# Editing a minibinder against a bacterial glycine transferase

Our target is a bacterial glycine transferase: MKIGIMQPYFFPYLGYWQLMKAVDKYVVYDDVNYIKSGWINRNAVLVKGKRHNINVILIAASPNKLINQICVNTDERVQKKLFKTISEYYSKAPFYAQVKPILEKIIFSQEPNLARYLFESIKAVAAYLQIHTELMLSSQIAKDNSLKGYKKVIEISKVLGGTEYLNSFGGFDLYEPHRAEFLANGIVLRYLKMKEIVYPQFNNEFVPNLSIIDVMMFNSPEEIKKMLGDYTVINSEGQA

We start from this 76-residue minibinder: HVTLDELFDMMDKFENAVKNFDVSDDSEEGEKEKERIIEMFDDLLEPTLEYMDSSKEAFERFEKYLFFFRDVLDNR

Backbone model:
């Protein structure tokens, strides 16, 4: 039983979906603190060959609030502006017609809770990408919520019957020092590192690490399915 | 305008601040240090966005910081 745990991200980059596909259960970590300068309500798309930031506008967000305690600004004018930005820049992309309905469904959602808003967006994109991994909110898992950091990751993994925990390689320095404690709880640590993945964009020099929106606009679901397997697994021996 | 070398210097300072931070310190001084660390992280965003397309290291270090920050802030 492989477990992955990540905060909800707004249209996250390809590596997020690689992790989701690589596990049996994927936990959307909605009961941890909001990070303003992360990817929870921010991402980037391609505009005239360059990275252009996009945001979900939030109401009174704070790093002292849990992600599931934050509200989305669902003003239709705000939503139309975001949709127009993406749709205008991608209107000539080869898969625009297929991606547009997904963007409309997600961006025009009237769900005021940030965690639920992002969870529904993640489910919609996963369905398009044919990812069948079981998705769940961490707040809905019966667990000891007094635990913090890696101990909370261990708790969630145990409650779900996990025997492996997969994290992106970005968490290596955070979790690797605690490998023995994970193993004492029956959990093997492994890390996923995305390979260098390049695809054609609008004849520009390739801009990496954009939103899944960019990937979906330029690649068929079948091409993306192959990309979802294009990573290295790193274990305790530091195999990179 | 921040250069890539200046970004890495800012990142080194942030890493040192996180390493020295006592997550169990709930005093007024501990809360002020937590706020300072949050501000340091927020200052990394714009230069990281500028260089993450051309620097794999800038991207990877920023991604690492999101996991560190999760533990620092999740100490209620």
């Amino acid at each position: 039983m492989k477990i992955g745990i990540m905060q909800p991200y707004f249209f996250p980059y390809l590596g997020y979906w690689q992790l989701m596909k690589a596990v049996d259960k994927y936990v959307v970590y909605d009961d941890v603190n909001y990070i303003k300068s992360g990817w929870i309500n921010r991402n980037a798309v391609l505009v005239k060959g360059k990275r252009h930031n996009i945001n979900v506008i939030l109401i009174a967000a704070s790093p002292n609030k849990l992600i599931n305690q934050i509200c989305v600004n669902t003003d239709e004018r705000v939503q139309k502006k975001l949709f127009k930005t993406i749709s205008e820049y991608y209107s000539k992309a080869p898969f625009y017609a297929q991606v547009k309905p997904i963007l409309e469904k997600i961006i025009f959602s009237q769900e005021p809770n940030l965690a639920r808003y992002l969870f529904e967006s993640i489910k919609a994109v996963a369905a398009y990408l044919q990812i069948h991994t079981e998705l769940m909110l961490s707040s809905q898992i019966a667990k000891d919520n007094s635990l913090k950091g890696y101990k909370k990751v261990i708790e969630i993994s145990k409650v779900l019957g996990g025997t492996e925990y997969l994290n992106s390689f970005g968490g290596f320095d955070l979790y690797e020092p605690h490998r023995a404690e994970f193993l004492a709880n029956g959990i093997v640590l492994r890390y996923l590192k995305m390979k260098e993945i390049v695809y054609p964009q609008f004849n520009n020099e390739f801009v990496p690490n954009l939103s899944i929106i960019d990937v979906m606009m330029f690649n068929s679901p079948e091409e993306i399915k192959k990309m979802l397997g294009d990573y290295t697994v790193i274990n305790s021996e530091g195999q990179a | 305008h921040v250069t890539l070398d200046e970004l890495f210097d800012m990142m080194d300072k942030f890493e040192n601040a996180v390493k020295n931070f006592d997550v169990s310190d709930d005093s007024e001084e501990g809360e002020k240090e937590k706020e300072r660390i949050i501000e340091m992280f927020d200052d990394l965003l714009e230069p990281t966005l500028e260089y993450m397309d051309s620097s794999k290291e800038a991207f990877e270090r920023f991604e690492k910081y999101l996991f560190f920050f999760r533990d620092v802030l999740d100490n209620r």

The binder's second helix lies against target Ser37, Trp39 and Arg51. Its third helix meets the target loop from Val32 to Trp39 and a helical patch from Gly170 to Tyr175. All the structures and outcomes we discuss are computed, not measured.

## 1. p.Asp53Asn

We begin in helix 2, where binder Asp53 forms a salt bridge with target Arg51. This variant's predicted binding is weaker than the parent's. Asparagine still touches Arg51, so the cost probably comes from the lost charge.

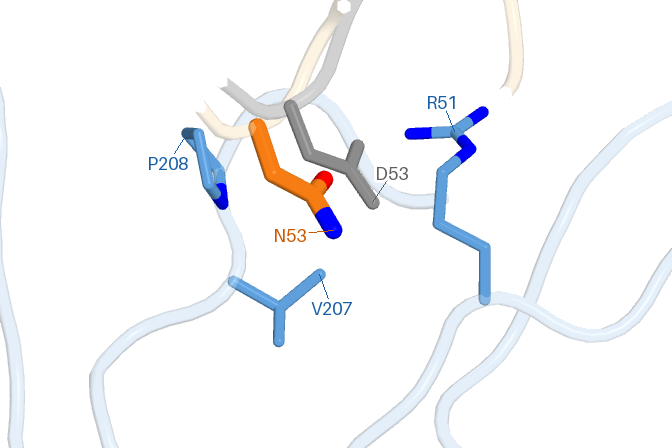
Here is p.Asp53Asn, old side chain gray and new orange, with target Arg51, Val207 and Pro208 in blue. Dashes in these pictures mark polar contacts in a single prediction; only those that persist from model to model count as bonds in the text.

## 2. p.Glu63Val

In helix 3, binder Glu63 hydrogen-bonds to target Trp39. The consequence of valine here is that predicted binding worsens. Valine rests against the tryptophan but cannot accept its hydrogen bond, which seems to matter more.

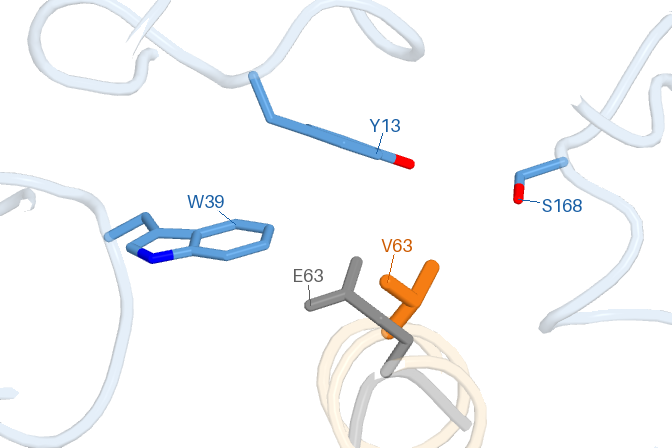
We see p.Glu63Val with target Tyr13, Trp39 and Ser168.

## 3. p.Phe69Ile + p.Arg76Lys

Binder Phe69, in helix 3, leans on target Ile35, while terminal Arg76 grazes target Asn33, Asn64 and Leu66. With both edits, the predicted hold loosens sharply. The binder can no longer be placed reliably, so contacts cannot tell us which edit is responsible.

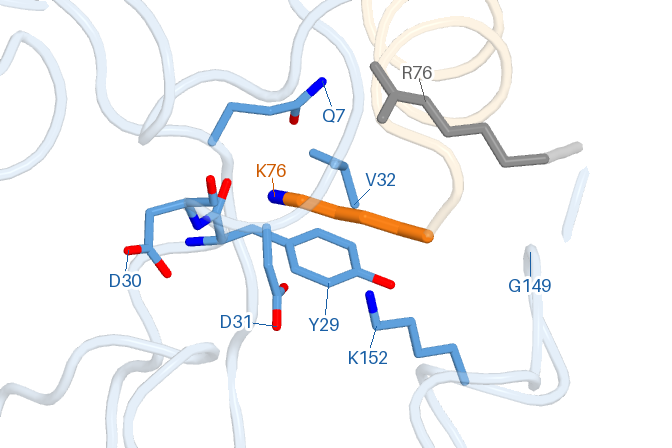
The p.Arg76Lys edit is overlaid on the parent's pose, near target Asp30, Asp31 and Val32.

## 4. p.Leu49Phe

Binder Leu49, in helix 2, sits against target Trp39. The computed verdict on phenylalanine is that it destabilizes binding. Although larger, the ring only brushes Trp39 and its neighbors, suggesting a poorer fit.

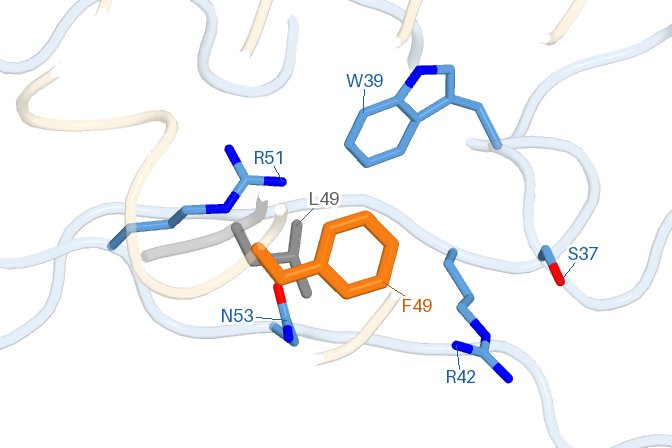
Target Trp39, Arg42 and Arg51 appear with p.Leu49Phe.

## 5. p.Asp53Ser + p.Leu66Asn

Binder Asp53 pairs with target Arg51, and Leu66, in helix 3, lightly touches target Gln7, Tyr9 and the Trp39 loop. Introduce both edits and you get an improvement in predicted binding. This becomes the parent.

Ser53 gives up the salt bridge, Asn66 keeps the same faint contacts, and binder Leu45 now reaches target Arg42. Perhaps asparagine suits its partly polar surroundings enough to offset the lost bridge, but we cannot credit either edit alone.

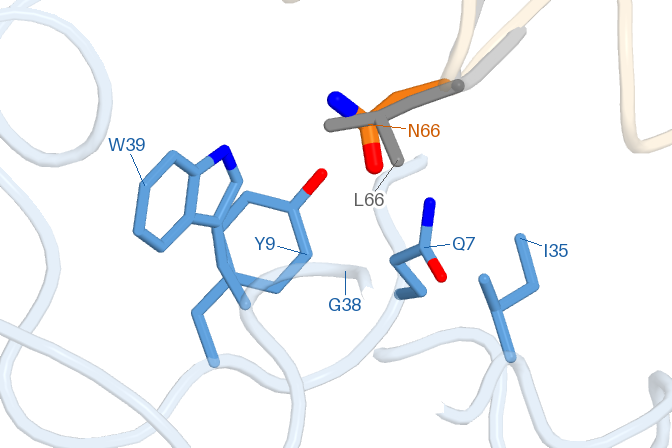
Here is p.Leu66Asn among target Gln7, Tyr9, Ile35 and Trp39.

## 6. p.Asp74Phe

Binder Asp74, late in helix 3, touches target Val32 and hydrogen-bonds to the Asn33 backbone, while its own backbone bonds to target Lys148. When phenylalanine is introduced, predicted binding is essentially unchanged, and the parent stays. New packing against target Asn33 and Pro63, plus bonds from binder Asn66 to target Gln7 and Tyr9, may balance the losses.

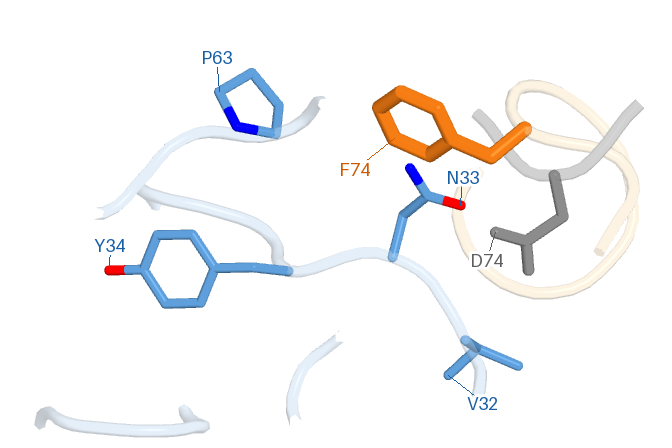
We see p.Asp74Phe with target Val32, Asn33 and Pro63.

## 7. p.Leu45Gln

Binder Leu45, in helix 2, rests on target Ser37 and Arg42. This variant's predicted binding is far weaker than the parent's. Glutamine hydrogen-bonds to Arg42, but binder Leu49 loses target Trp39. The new bond apparently cannot replace nonpolar packing.

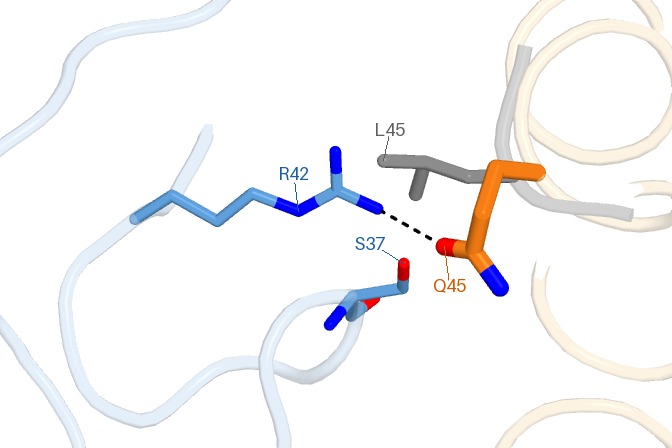
Target Ser37 and Arg42 appear with p.Leu45Gln.

## 8. p.Phe67Met

Binder Phe67, in helix 3, nestles among target Met6, Asn167, Gly170, Gly171 and Leu174. As for the consequence of methionine, modelled binding worsens. Contact with Asn167 and Leu174 disappears, so the flexible chain probably fills this space less well than a flat ring.

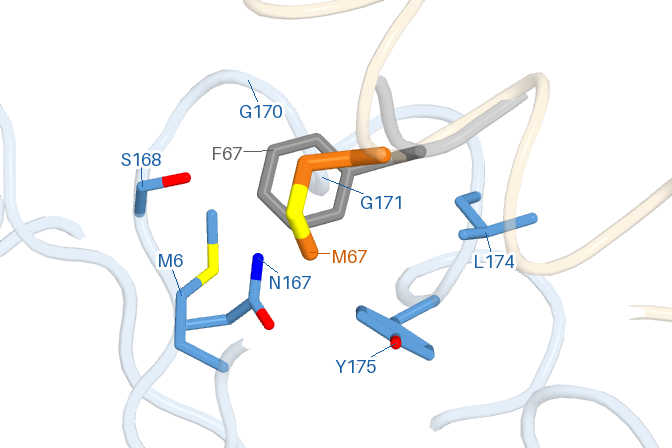
Here is p.Phe67Met with target Met6, Asn167 and Leu174.

## 9. p.Leu73Arg

Binder Leu73, in helix 3, contacts target Asn33 and Ile35. With arginine, the predicted hold loosens greatly. It bonds to the backbone of target Pro63 but leaves Ile35, and binder Asp74 loses its bond to Asn33. Giving up the hydrophobic contact is a likely cost.

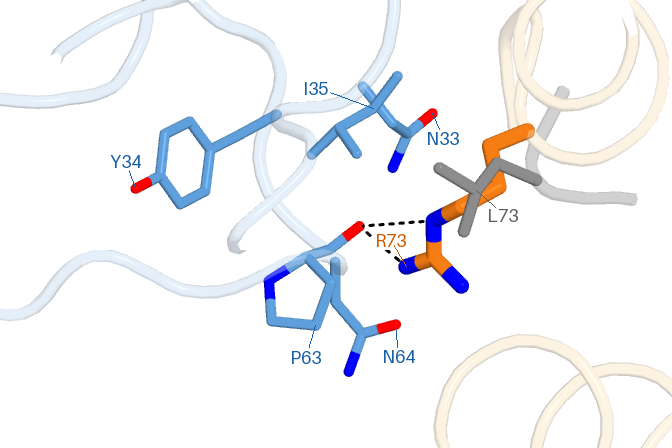
We see p.Leu73Arg with target Asn33, Ile35 and Pro63.

## 10. p.Phe67Tyr

Now a hydroxyl is added to binder Phe67, the ring lying against target Met6 and the two glycines. Our computed verdict is that the edit destabilizes binding. Tyrosine bonds to target Ser168 and touches Tyr175 but loses Asn167, and binder Asp74 loses its bond to target Asn33. Accommodating the hydroxyl may shift the helix.

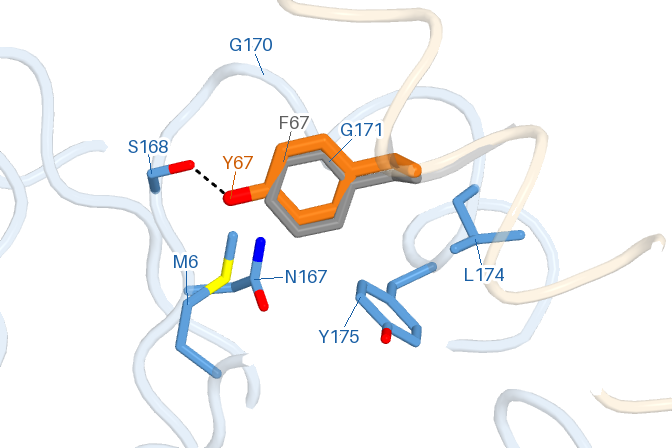
Target Asn167, Ser168 and Tyr175 appear with p.Phe67Tyr.

## 11. p.Arg70Gln

Binder Arg70, in helix 3, hydrogen-bonds to target Gln7 and the Asn33 backbone, and touches Val32 and Ile35. Put in glutamine and you get better predicted binding, so we carry it forward.

Glutamine keeps all those contacts, and elsewhere binder Phe68 gains target Leu174. A shorter, neutral side chain may do the same job without the cost of partly burying a charge.

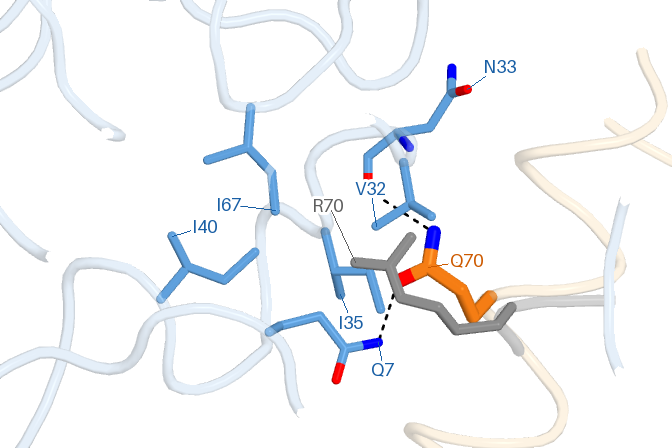
Here is p.Arg70Gln with target Gln7, Val32, Asn33 and Ile35.

## 12. p.Phe69Ile

Binder Phe69, against target Ile35, now changes by itself. When isoleucine enters the parent, predicted binding improves, and we keep the edit.

Isoleucine still touches Ile35, and the contacts do not explain the gain. The result casts suspicion on p.Arg76Lys in variant 3, although the parent has changed since then.

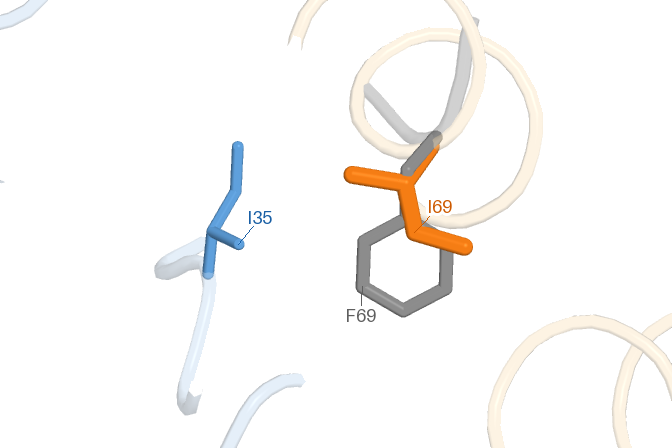
We see p.Phe69Ile beside target Ile35.

## 13. p.Phe41Tyr + p.Phe67Glu

Binder Phe41, in helix 2, lies on target Ile35 and Ser37, while Phe67 occupies the target's Met6 and glycine patch. This variant is predicted to bind more weakly than the parent. Tyr41 loses Ile35, and Glu67 trades packing for hydrogen bonds to target Asn167 and Tyr175. Lost nonpolar contact at either position could be responsible.

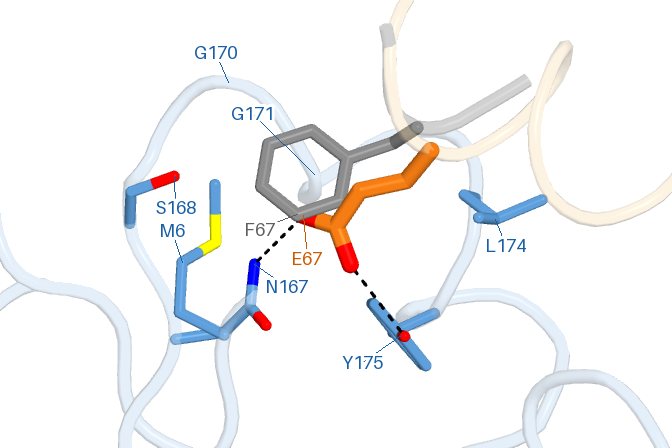
Target Met6, Asn167 and Tyr175 appear with p.Phe67Glu.

## 14. p.Leu73Lys

In this parent, binder Leu73 rests on target Ile35. The consequence of lysine is much worse predicted binding. It bonds to the backbones of target Tyr34 and Pro63 but, like arginine, abandons Ile35. Both results suggest that this spot needs a hydrophobic side chain.

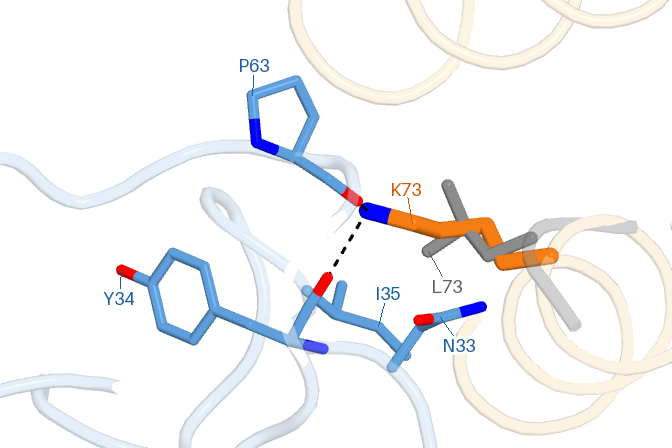
Here is p.Leu73Lys with target Tyr34, Ile35 and Pro63.

## 15. p.Lys64Glu

Binder Lys64, in helix 3, touches target Gly170 and forms a salt bridge with Asp173. With the charge reversed, the predicted hold is about the same, and the parent stays. Glutamate keeps Gly170 while sitting close to the like-charged Asp173. Perhaps water screens these charges, making the bridge worth little.

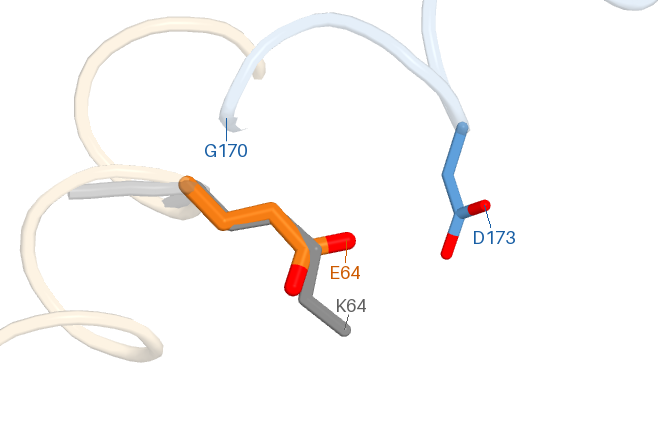
We see p.Lys64Glu with target Gly170 and Asp173.

## 16. p.Phe59Val

Binder Phe59, early in helix 3, contacts target Tyr13 and Asn209. The computed verdict on valine is neutral for binding, so we keep the parent. Valine retains only Asn209, but a new bond from the backbone of binder Met52 to that residue may compensate.

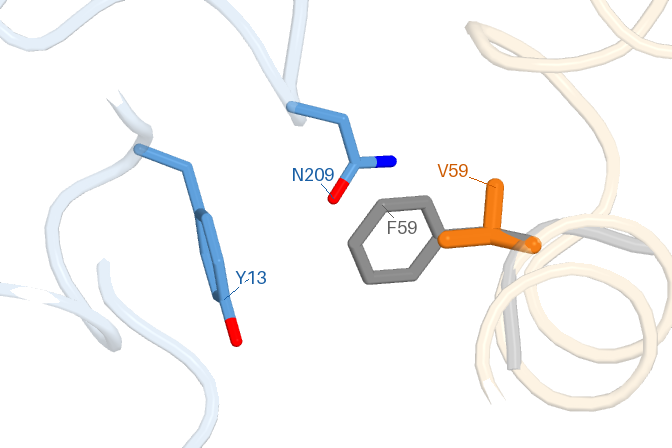
Target Tyr13 and Asn209 appear with p.Phe59Val.

## What this target wants

Our best design is variant 12, carrying p.Asp53Ser + p.Leu66Asn + p.Phe69Ile + p.Arg70Gln. Its interface is confidently modelled, and its predicted binding is far better than the starting design's.

Its sequence is: HVTLDELFDMMDKFENAVKNFDVSDDSEEGEKEKERIIEMFDDLLEPTLEYMSSSKEAFERFEKYNFFIQDVLDNR

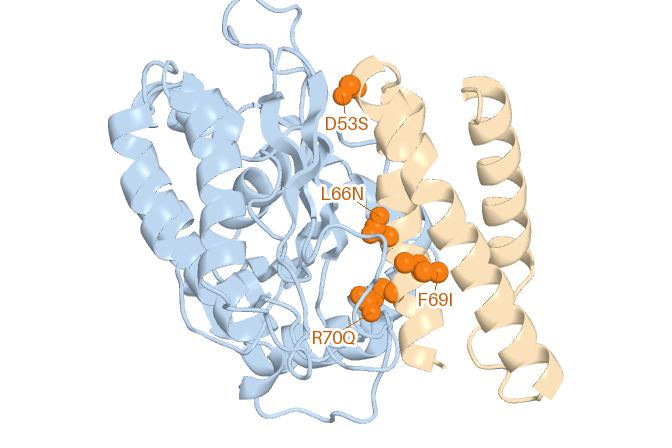
The whole complex shows the target in pale blue, the binder in pale orange and the edited side chains as orange spheres.

The predictions favor well-fitted nonpolar side chains on the binder: Phe67 against target Met6, Gly170 and Gly171, Ile69 and Leu73 on target Ile35, Leu45 on target Ser37 and Arg42, and Leu49 on target Trp39.

Among the binder's polar residues, they favor Glu63 bonding to target Trp39, neutral Gln70 bonding to target Gln7 and Asn33, and Ser53 with Asn66 as a pair. Binder positions 59, 64 and 74 each tolerate the one replacement tried, while Arg76 is safest left alone.

They argue against long, positively charged side chains at binder position 73, a bulky ring at 49, and trading the packing at 45 or 67 for new hydrogen bonds.